# Shaping a nanobody against a WYL domain

How does a binder grip a surface where charged side chains, greasy ones and bare backbone lie side by side? Covering a charge costs it its water, while nonpolar groups need a close fit. That was the problem posed by a WYL domain-containing protein from Candidatus Nitrotoga fabula.

The target sequence, possibly a single domain of that protein: MSWAILRFTPERSRWVVAERWHPYQKTEIHPDGSFELKVPYADDRELIMDILKYGGDCQVLEPKELRKRVAEEFRRGLAHYR

The starting nanobody: QVQLQESGGGLVQPGGSLRLSCAASGLTASGYFMSWYRQAPGKERELVATTNSNGSYTQYADSVKGRFTISRDNAKNTVSLQMNSLKPEDTAVYYCNLVVSRSGELYEYWGQGTQVTVSS

Computed backbone of the complex, before any changes:
């Protein structure tokens, strides 16, 4: 069981707060309106799909290996639009 | 125990203005969203405007942009909605909404609503 820390932009956070990603998730709304979501996961494939749904409004803070995989997906995606 | 109280609703002619206020009591968290929703008869409740706890971010429904302004009042846990250039289609019950995180969990609170009627 691994833990991911995700951060959402203020623009998207108002909507993300209505979603439940995992029964044991932990959340924090910051005064600037950004939203942090700490979520446990065992297999990152489903989690990556959930992250990519939010596009540029979701940032993976931890762990570094998940962050790298998400970055790779965005690079591969962007290559189709150049 | 968090409670929300709206005020400022009423009857106004088209083109007129109203200012709604929402006071949150019992709120101790530093990070939250406060929002205004509205519900017209026979329609679903819809978001009108939202702001964060320090006022640095605001968002509006397209139908009210340029006419409505959400702002924080002098009191820390109070927000206002200034409604200008009111139209008959703005007629609705307006609800204050609060979303807050505490101890890692999210809580949502609603006010009782205040009626806004725009009619000749």
């Amino acid at each position: 069981m691994s833990w991911a820390i995700l951060r959402f932009t203020p623009e998207r956070s108002r909507w993300v707060v209505a979603e439940r990603w995992h029964p044991y998730q932990k959340t924090e709304i910051h005064p600037d309106g950004s939203f942090e979501l700490k979520v446990p996961y065992a297999d990152d494939r489903e989690l990556i799909m959930d992250i990519l749904k939010y596009g540029g409004d979701c940032q993976v803070l931890e762990p570094k290996e998940l962050r790298k995989r998400v970055a790779e997906e965005f690079r591969r995606g962007l290559a189709h639009y150049r | 125990q968090v409670q929300l109280q709206e005020s400022g609703g009423g009857l106004v002619q088209p083109g007129g203005s109203l200012r709604l206020s929402c006071a949150a009591s019992g709120l101790t968290a530093s990070g939250y969203f406060m929002s205004w929703y509205r519900q017209a008869p026979g329609k679903e409740r819809e978001l009108v405007a939202t702001t964060n706890s320090n006022g640095s971010y605001t968002q509006y429904a397209d139908s009210v942009k340029g006419r409505f302004t959400i702002s924080r009042d002098n009191a820390k846990n109070t927000v206002s909605l200034q409604m200008n250039s009111l139209k008959p289609e703005d007629t609705a019950v307006y609800y204050c909404n609060l979303v807050v995180s505490r101890s890692g969990e999210l809580y949502e609170y609603w006010g009782q609503g205040t009626q806004v009627t725009v009619s000749s």

Every structure here was computed, and every effect on binding came from calculation rather than experiment. Residues are numbered sequentially along each chain, not by an antibody scheme. Mutations were always in the nanobody, and each round was built on and compared with the current lead.

## Round 1: Tyr32→Asp + Leu106→Trp

Tyr32 in CDR1 grazed the target's Ile29, while Leu106 in CDR3 nestled against its Val17, Thr27, Ile29 and Phe35. The modelled interface deteriorated sharply, and no reliable pose emerged. Tryptophan may have overfilled that largely nonpolar patch, though the new charge could also have contributed.

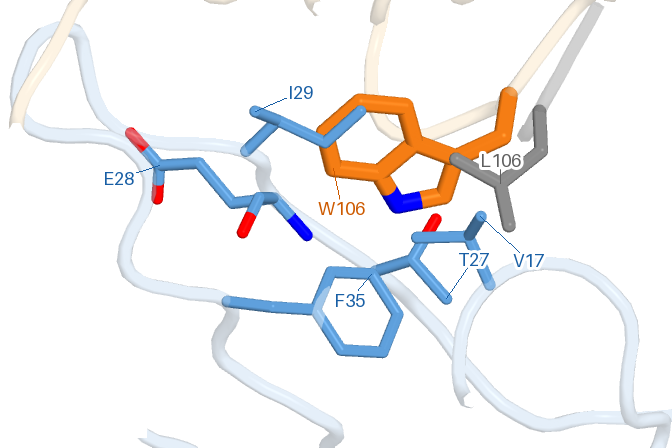
Leu106→Trp laid onto the earlier pose near target Val17, Thr27, Ile29 and Phe35, with the old side chain gray, the new one orange and target residues blue. In every panel, a dashed line is a polar contact in that particular model; the description keeps to bonds found in a majority of the models.

## Round 2: Tyr57→Glu + Gly104→Gln + Leu106→Thr

Tyr57 in CDR2 rested on the target's Pro10 and Glu11, Gly104's backbone hydrogen-bonded to target Thr27, and Leu106 filled its patch. A large predicted loss followed, with no dependable placement. Charge repulsion, a constrained backbone and lost nonpolar bulk were all plausible causes.

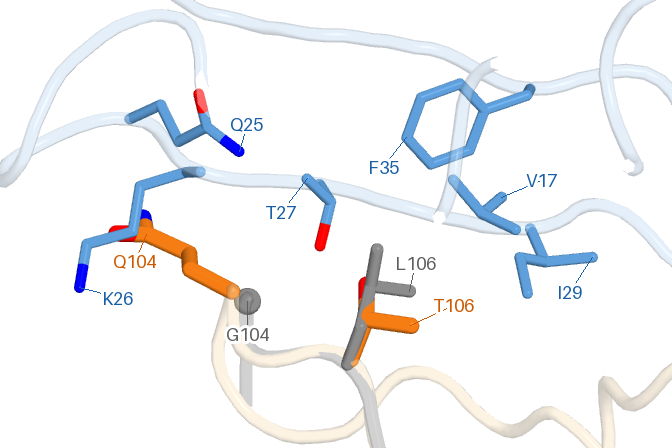
Leu106→Thr and Gly104→Gln laid onto the earlier pose, near target Val17, Thr27, Ile29 and Phe35.

## Round 3: Gly31→Glu + Ser53→Trp + Ser56→Arg

Gly31 skimmed the target's Ile29, His30 and Pro31. Ser53 hydrogen-bonded to that proline's backbone, and Ser56 brushed target Asp32. By the model, this variant was less likely to bind. Its position was uncertain, perhaps because larger side chains crowded the target's loop.

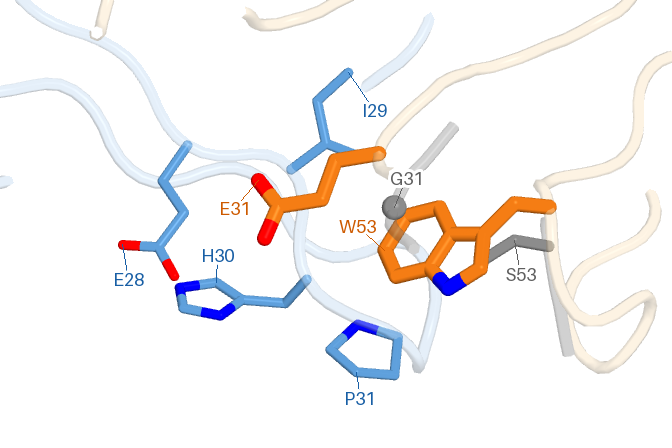
Ser53→Trp and Gly31→Glu beside target Ile29, His30 and Pro31.

## Round 4: Asn52→His + Val100→Trp + Leu106→Met

Asn52 hydrogen-bonded to the backbone of target Pro31 and Asp32, Val100 hardly reached target Ile29, and Leu106 sat in its patch. The predicted loss was large. Without a trustworthy pose, no single mutation could be blamed.

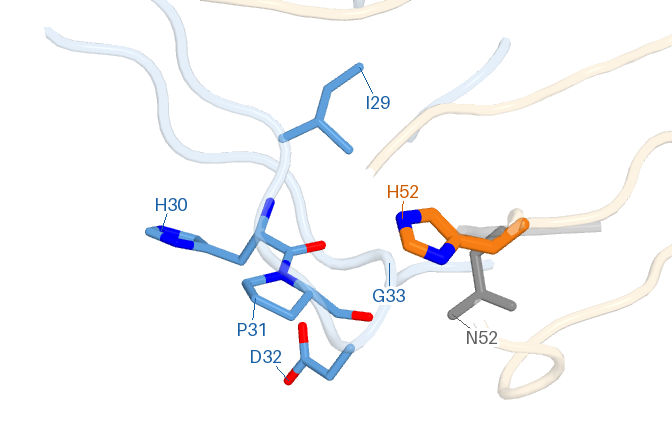
Asn52→His beside target Pro31, Asp32 and Gly33.

## Round 5: Tyr32→Phe + Asn54→Ser

Tyr32 lay at the edge of target Ile29, and Asn54 leaned on target Pro31, bonded backbone to backbone. The modelled interface improved, and this became the current lead. Phe32 stayed peripheral, while Ser54 kept the old contacts and added a hydrogen bond to the proline's backbone. A short hydroxyl may suit that loop, though neither mutation was tested alone.

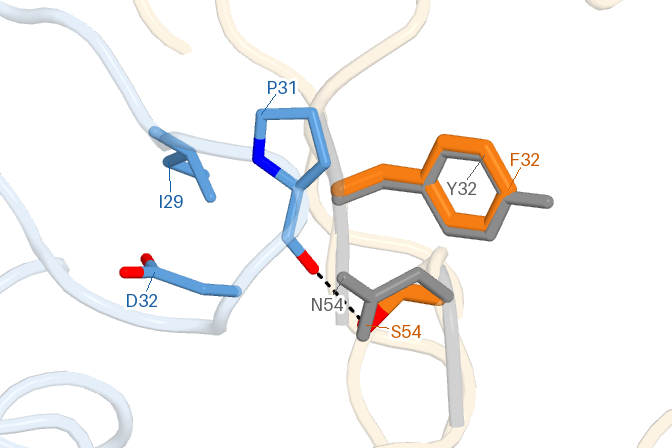
Asn54→Ser and Tyr32→Phe near target Ile29, Pro31 and Asp32.

## Round 6: Ser30→Ala + Phe33→Leu

Ser30 only brushed target Pro31, whereas Phe33 in CDR1 pressed against the target's Ser13, Arg14, Ile29 and Gly33. The variant was far less likely to bind, by the model. Ala30 remained marginal, Leu33 lost target Gly33, and framework Leu47 left target Trp15. Leucine probably could not span the gap as a flat ring did.

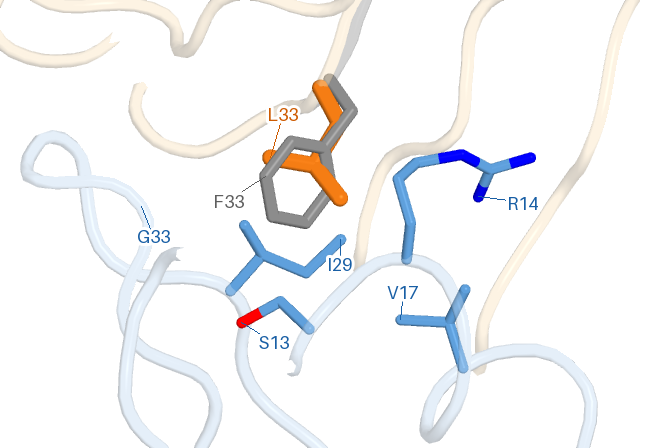
Phe33→Leu among target Ser13, Arg14, Ile29 and Gly33.

## Round 7: Asn52→Ser + Tyr57→Phe

Asn52 bonded to the target's loop and lay against its Asp32 and Gly33, while Tyr57 covered its Pro10 and Glu11. The prediction was essentially unchanged, so the current lead stayed. Phe57 kept the packing, suggesting a dispensable hydroxyl. Ser52 held fewer contacts, and the binder's Ser35 and Asn97 lost their bonds to target Arg14. A new backbone bond from Ser53 to target Pro31 may have compensated.

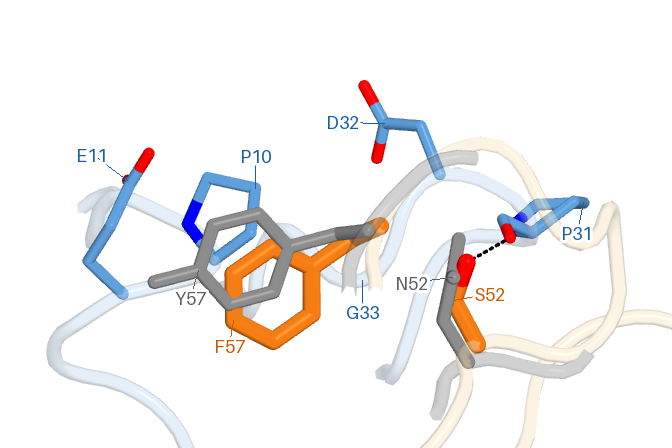
Asn52→Ser and Tyr57→Phe near target Pro10, Glu11, Pro31 and Asp32.

## Round 8: Leu106→Phe

Leu106 touched the target's Val17, Thr27, Ile29 and Phe35. Changing it alone gave a predicted loss. Phe106 reached only target Val17 and Ala18, and the binder's Ser101 let go of target Ile29, despite new polar contacts elsewhere. The patch apparently needed leucine's shape as well as its greasiness.

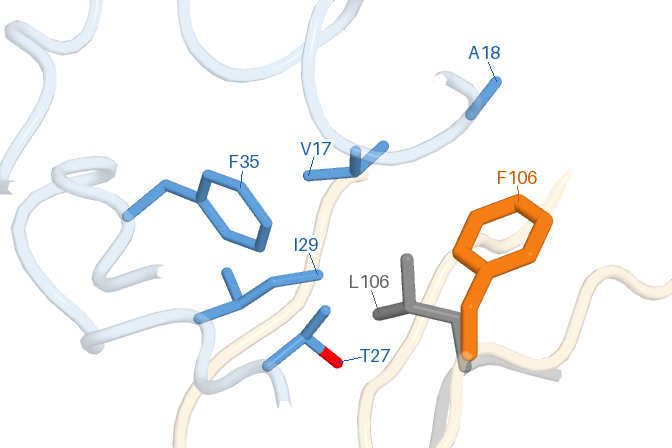
Leu106→Phe near target Val17, Ala18, Thr27, Ile29 and Phe35.

## Round 9: Asn52→Pro

Asn52 offered hydrogen bonds to the backbone of target Pro31 and Asp32. With proline there, the model judged binding more likely, making this the current lead. Pro52 gave up those bonds but still lay against target Asp32 and Gly33. Meanwhile, Ser56 bonded to the backbone of target Asp32, and Gln59 met target Glu11. Proline may have braced CDR2 in a shape that helped its neighbours engage.

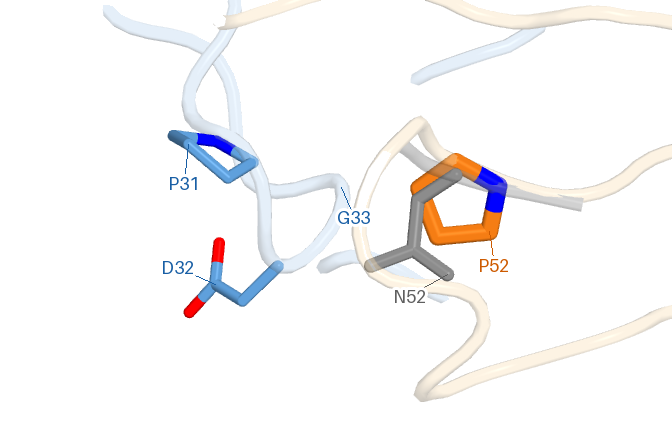
Asn52→Pro against target Pro31, Asp32 and Gly33.

## Round 10: Phe33→Glu

Phe33 bridged the target's Ser13, Arg14, Ile29 and Gly33. The modelled interface deteriorated severely, leaving no credible pose. Although glutamate can pair with arginine, it presumably could not replace the ring's packing and was costly to bury.

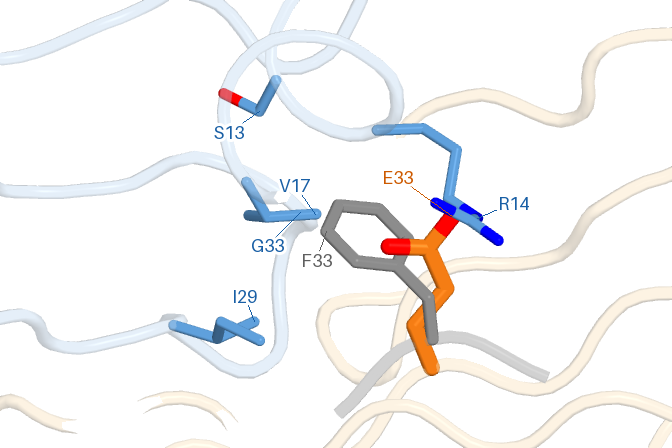
Phe33→Glu laid onto the earlier pose, among target Ser13, Arg14, Ile29 and Gly33.

## Round 11: Gly31→Asp + Ser35→Ile + Ser53→Thr

Gly31 and Ser53 lightly touched the loop around target Pro31, and Ser35 hydrogen-bonded to target Arg14. The result was a steep predicted loss, and the nanobody could not be placed reliably. Isoleucine removed a polar partner for the arginine, but crowding at the loop was also possible.

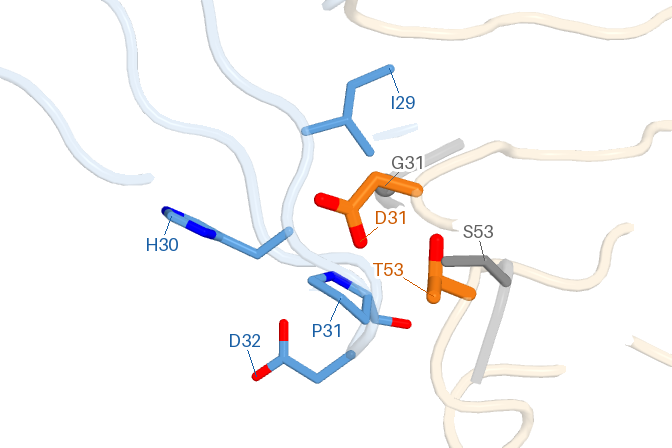
Gly31→Asp and Ser53→Thr laid onto the earlier pose, beside target Ile29, His30, Pro31 and Asp32.

## Round 12: Phe32→Tyr + Tyr57→Ile + Thr58→Lys

Phe32 grazed target Ile29, Tyr57 lay over target Pro10 and Glu11, and Thr58 had no lasting contact. Together these gave a predicted gain and became the current lead. The restored Tyr32 stayed marginal, Ile57 touched only the proline, and Lys58 found no steady partner. The contacts did not explain the gain.

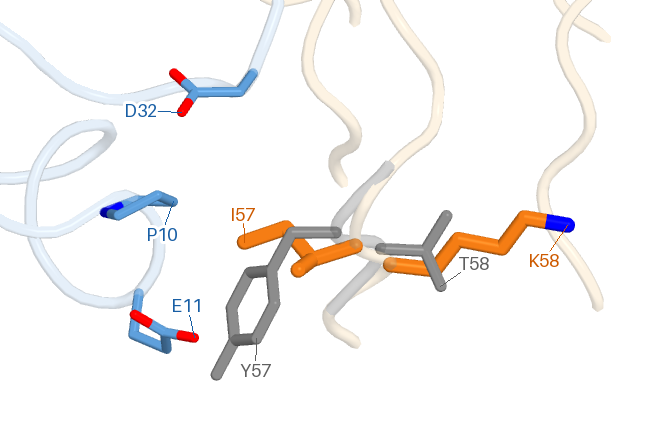
Tyr57→Ile and Thr58→Lys near target Pro10, Glu11 and Asp32.

## Round 13: Phe33→Trp + Asn97→Tyr

Phe33 packed against target Arg14 and its surroundings, and Asn97 in CDR3 hydrogen-bonded to the same arginine. By the model, binding became much less likely. Trp33 shifted to target Pro10 and Gly33, Tyr97 made no stable contact, and the binder's Ser35 and Tyr37 also lost their bonds to the arginine. The added bulk seemed to dismantle its cradle.

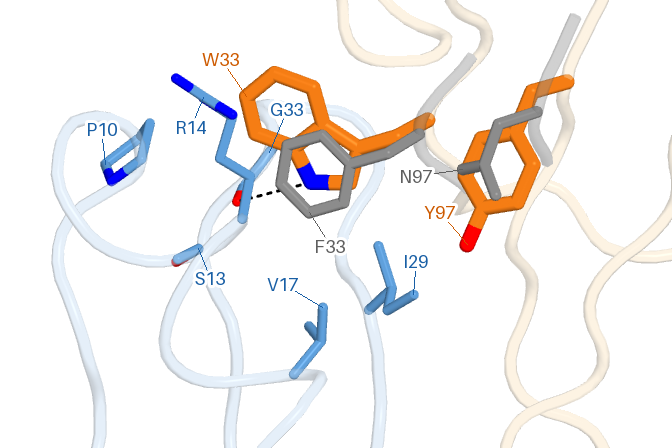
Phe33→Trp and Asn97→Tyr near target Pro10, Arg14 and Gly33.

## Round 14: Gly31→Tyr

Gly31 made only glancing contact with the target's Ile29, His30 and Pro31. This single mutation brought a large predicted loss. Tyr31 did settle on the histidine and proline, but the binder's Val99 lost target Val17. A side chain here may have displaced the nanobody or strained a turn that needed glycine.

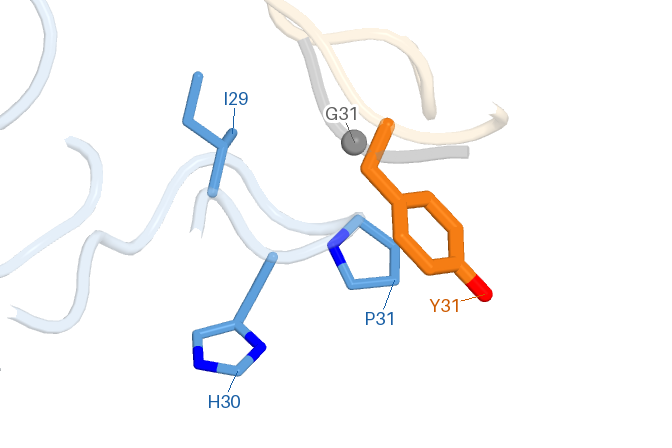
Gly31→Tyr beside target Ile29, His30 and Pro31.

## Round 15: Gly31→Glu + Ser53→Arg + Ser54→Thr

Gly31 and Ser53 skirted the target's loop, while Ser54 hydrogen-bonded to its Pro31. The modelled interface deteriorated greatly. Glu31 pressed on target Ile29, His30 and Pro31, Arg53 found no regular partner, and Thr54 lost the backbone-to-backbone bond. Losing glycine was again a suspect, though it was not isolated here.

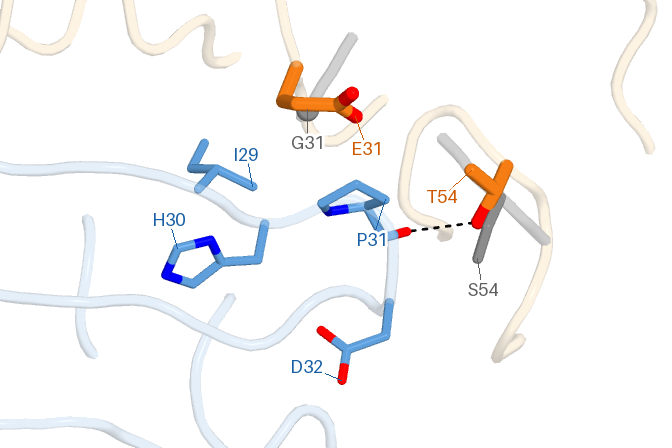
Gly31→Glu and Ser54→Thr beside target Ile29, His30, Pro31 and Asp32.

## Round 16: Pro52→Ser

Pro52 sat against the target's Asp32 and Gly33. Serine made the design less likely to bind, by the model. It gained a hydrogen bond to the backbone of target Pro31 but lost contact with target Gly33. As in round 9, proline's shape and stiffness appeared to outweigh hydrogen bonding.

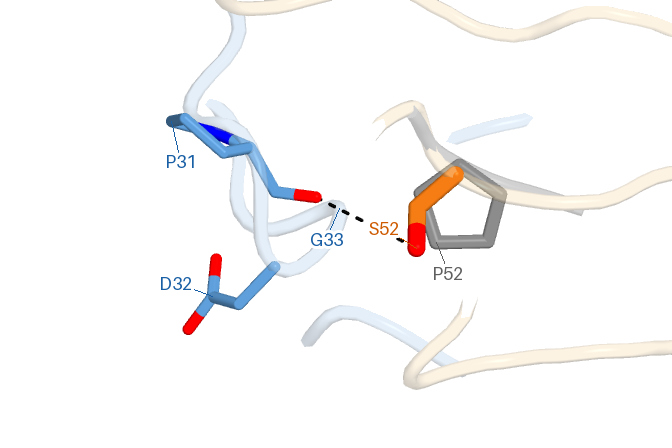
Pro52→Ser beside target Pro31, Asp32 and Gly33.

## Round 17: Ser30→Gly + Ser54→Thr + Ser101→Trp

Ser30 brushed target Pro31, and Ser54 bonded to it. Ser101 in CDR3 hydrogen-bonded to target Thr27 and lay against target Glu28 and Ile29. The predicted loss was heavy, with no convincing pose. Tryptophan may have pushed CDR3 off the target's strand, although the other mutations could have contributed.

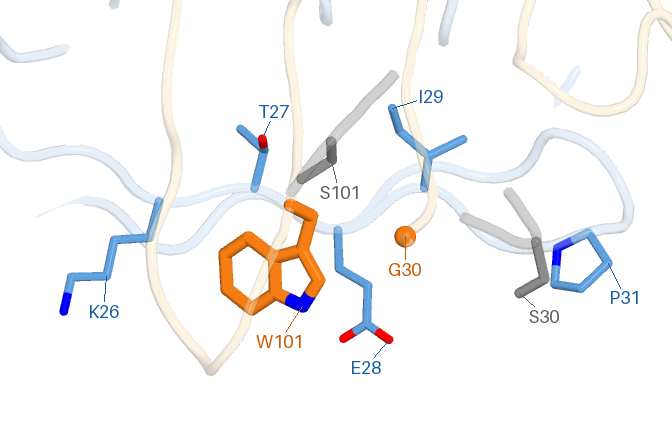
Ser101→Trp and Ser30→Gly laid onto the earlier pose, near target Thr27, Glu28, Ile29 and Pro31.

## The resulting design

The best design came from round 12 and differed from the start by Asn52→Pro + Asn54→Ser + Tyr57→Ile + Thr58→Lys, all in CDR2. It was far more likely to bind than the start, by the model, and its interface was predicted with confidence.

Its sequence: QVQLQESGGGLVQPGGSLRLSCAASGLTASGYFMSWYRQAPGKERELVATTPSSGSIKQYADSVKGRFTISRDNAKNTVSLQMNSLKPEDTAVYYCNLVVSRSGELYEYWGQGTQVTVSS

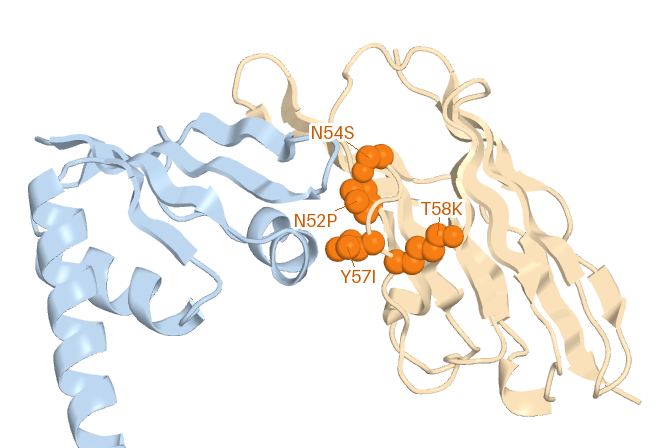
The final complex, with the target pale blue, the binder pale orange and side chains that differ from the start as orange spheres.

## What this target wants

The predictions favored a cradle around the target's helical Arg14, with the binder's Phe33 supplying a flat ring and Ser35, Tyr37 and Asn97 supplying hydrogen bonds. They favored leucine at binder position 106 against the target's Val17, Thr27, Ile29 and Phe35. Nearby, small Ser101 and Gly104 bonded to target Thr27, and Glu105, never varied, formed a salt bridge with target Lys26.

At the target's loop around Pro31, the model preferred compact binder residues: glycine at 31, proline at 52 and, less certainly, serine at 54. Binder positions 32 and 57 tolerated some exchange among uncharged, hydrophobic side chains.

The predictions argued against replacing the binder's Gly31, Phe33 or Leu106, stripping polar partners from target Arg14, or adding bulk merely to make more contact.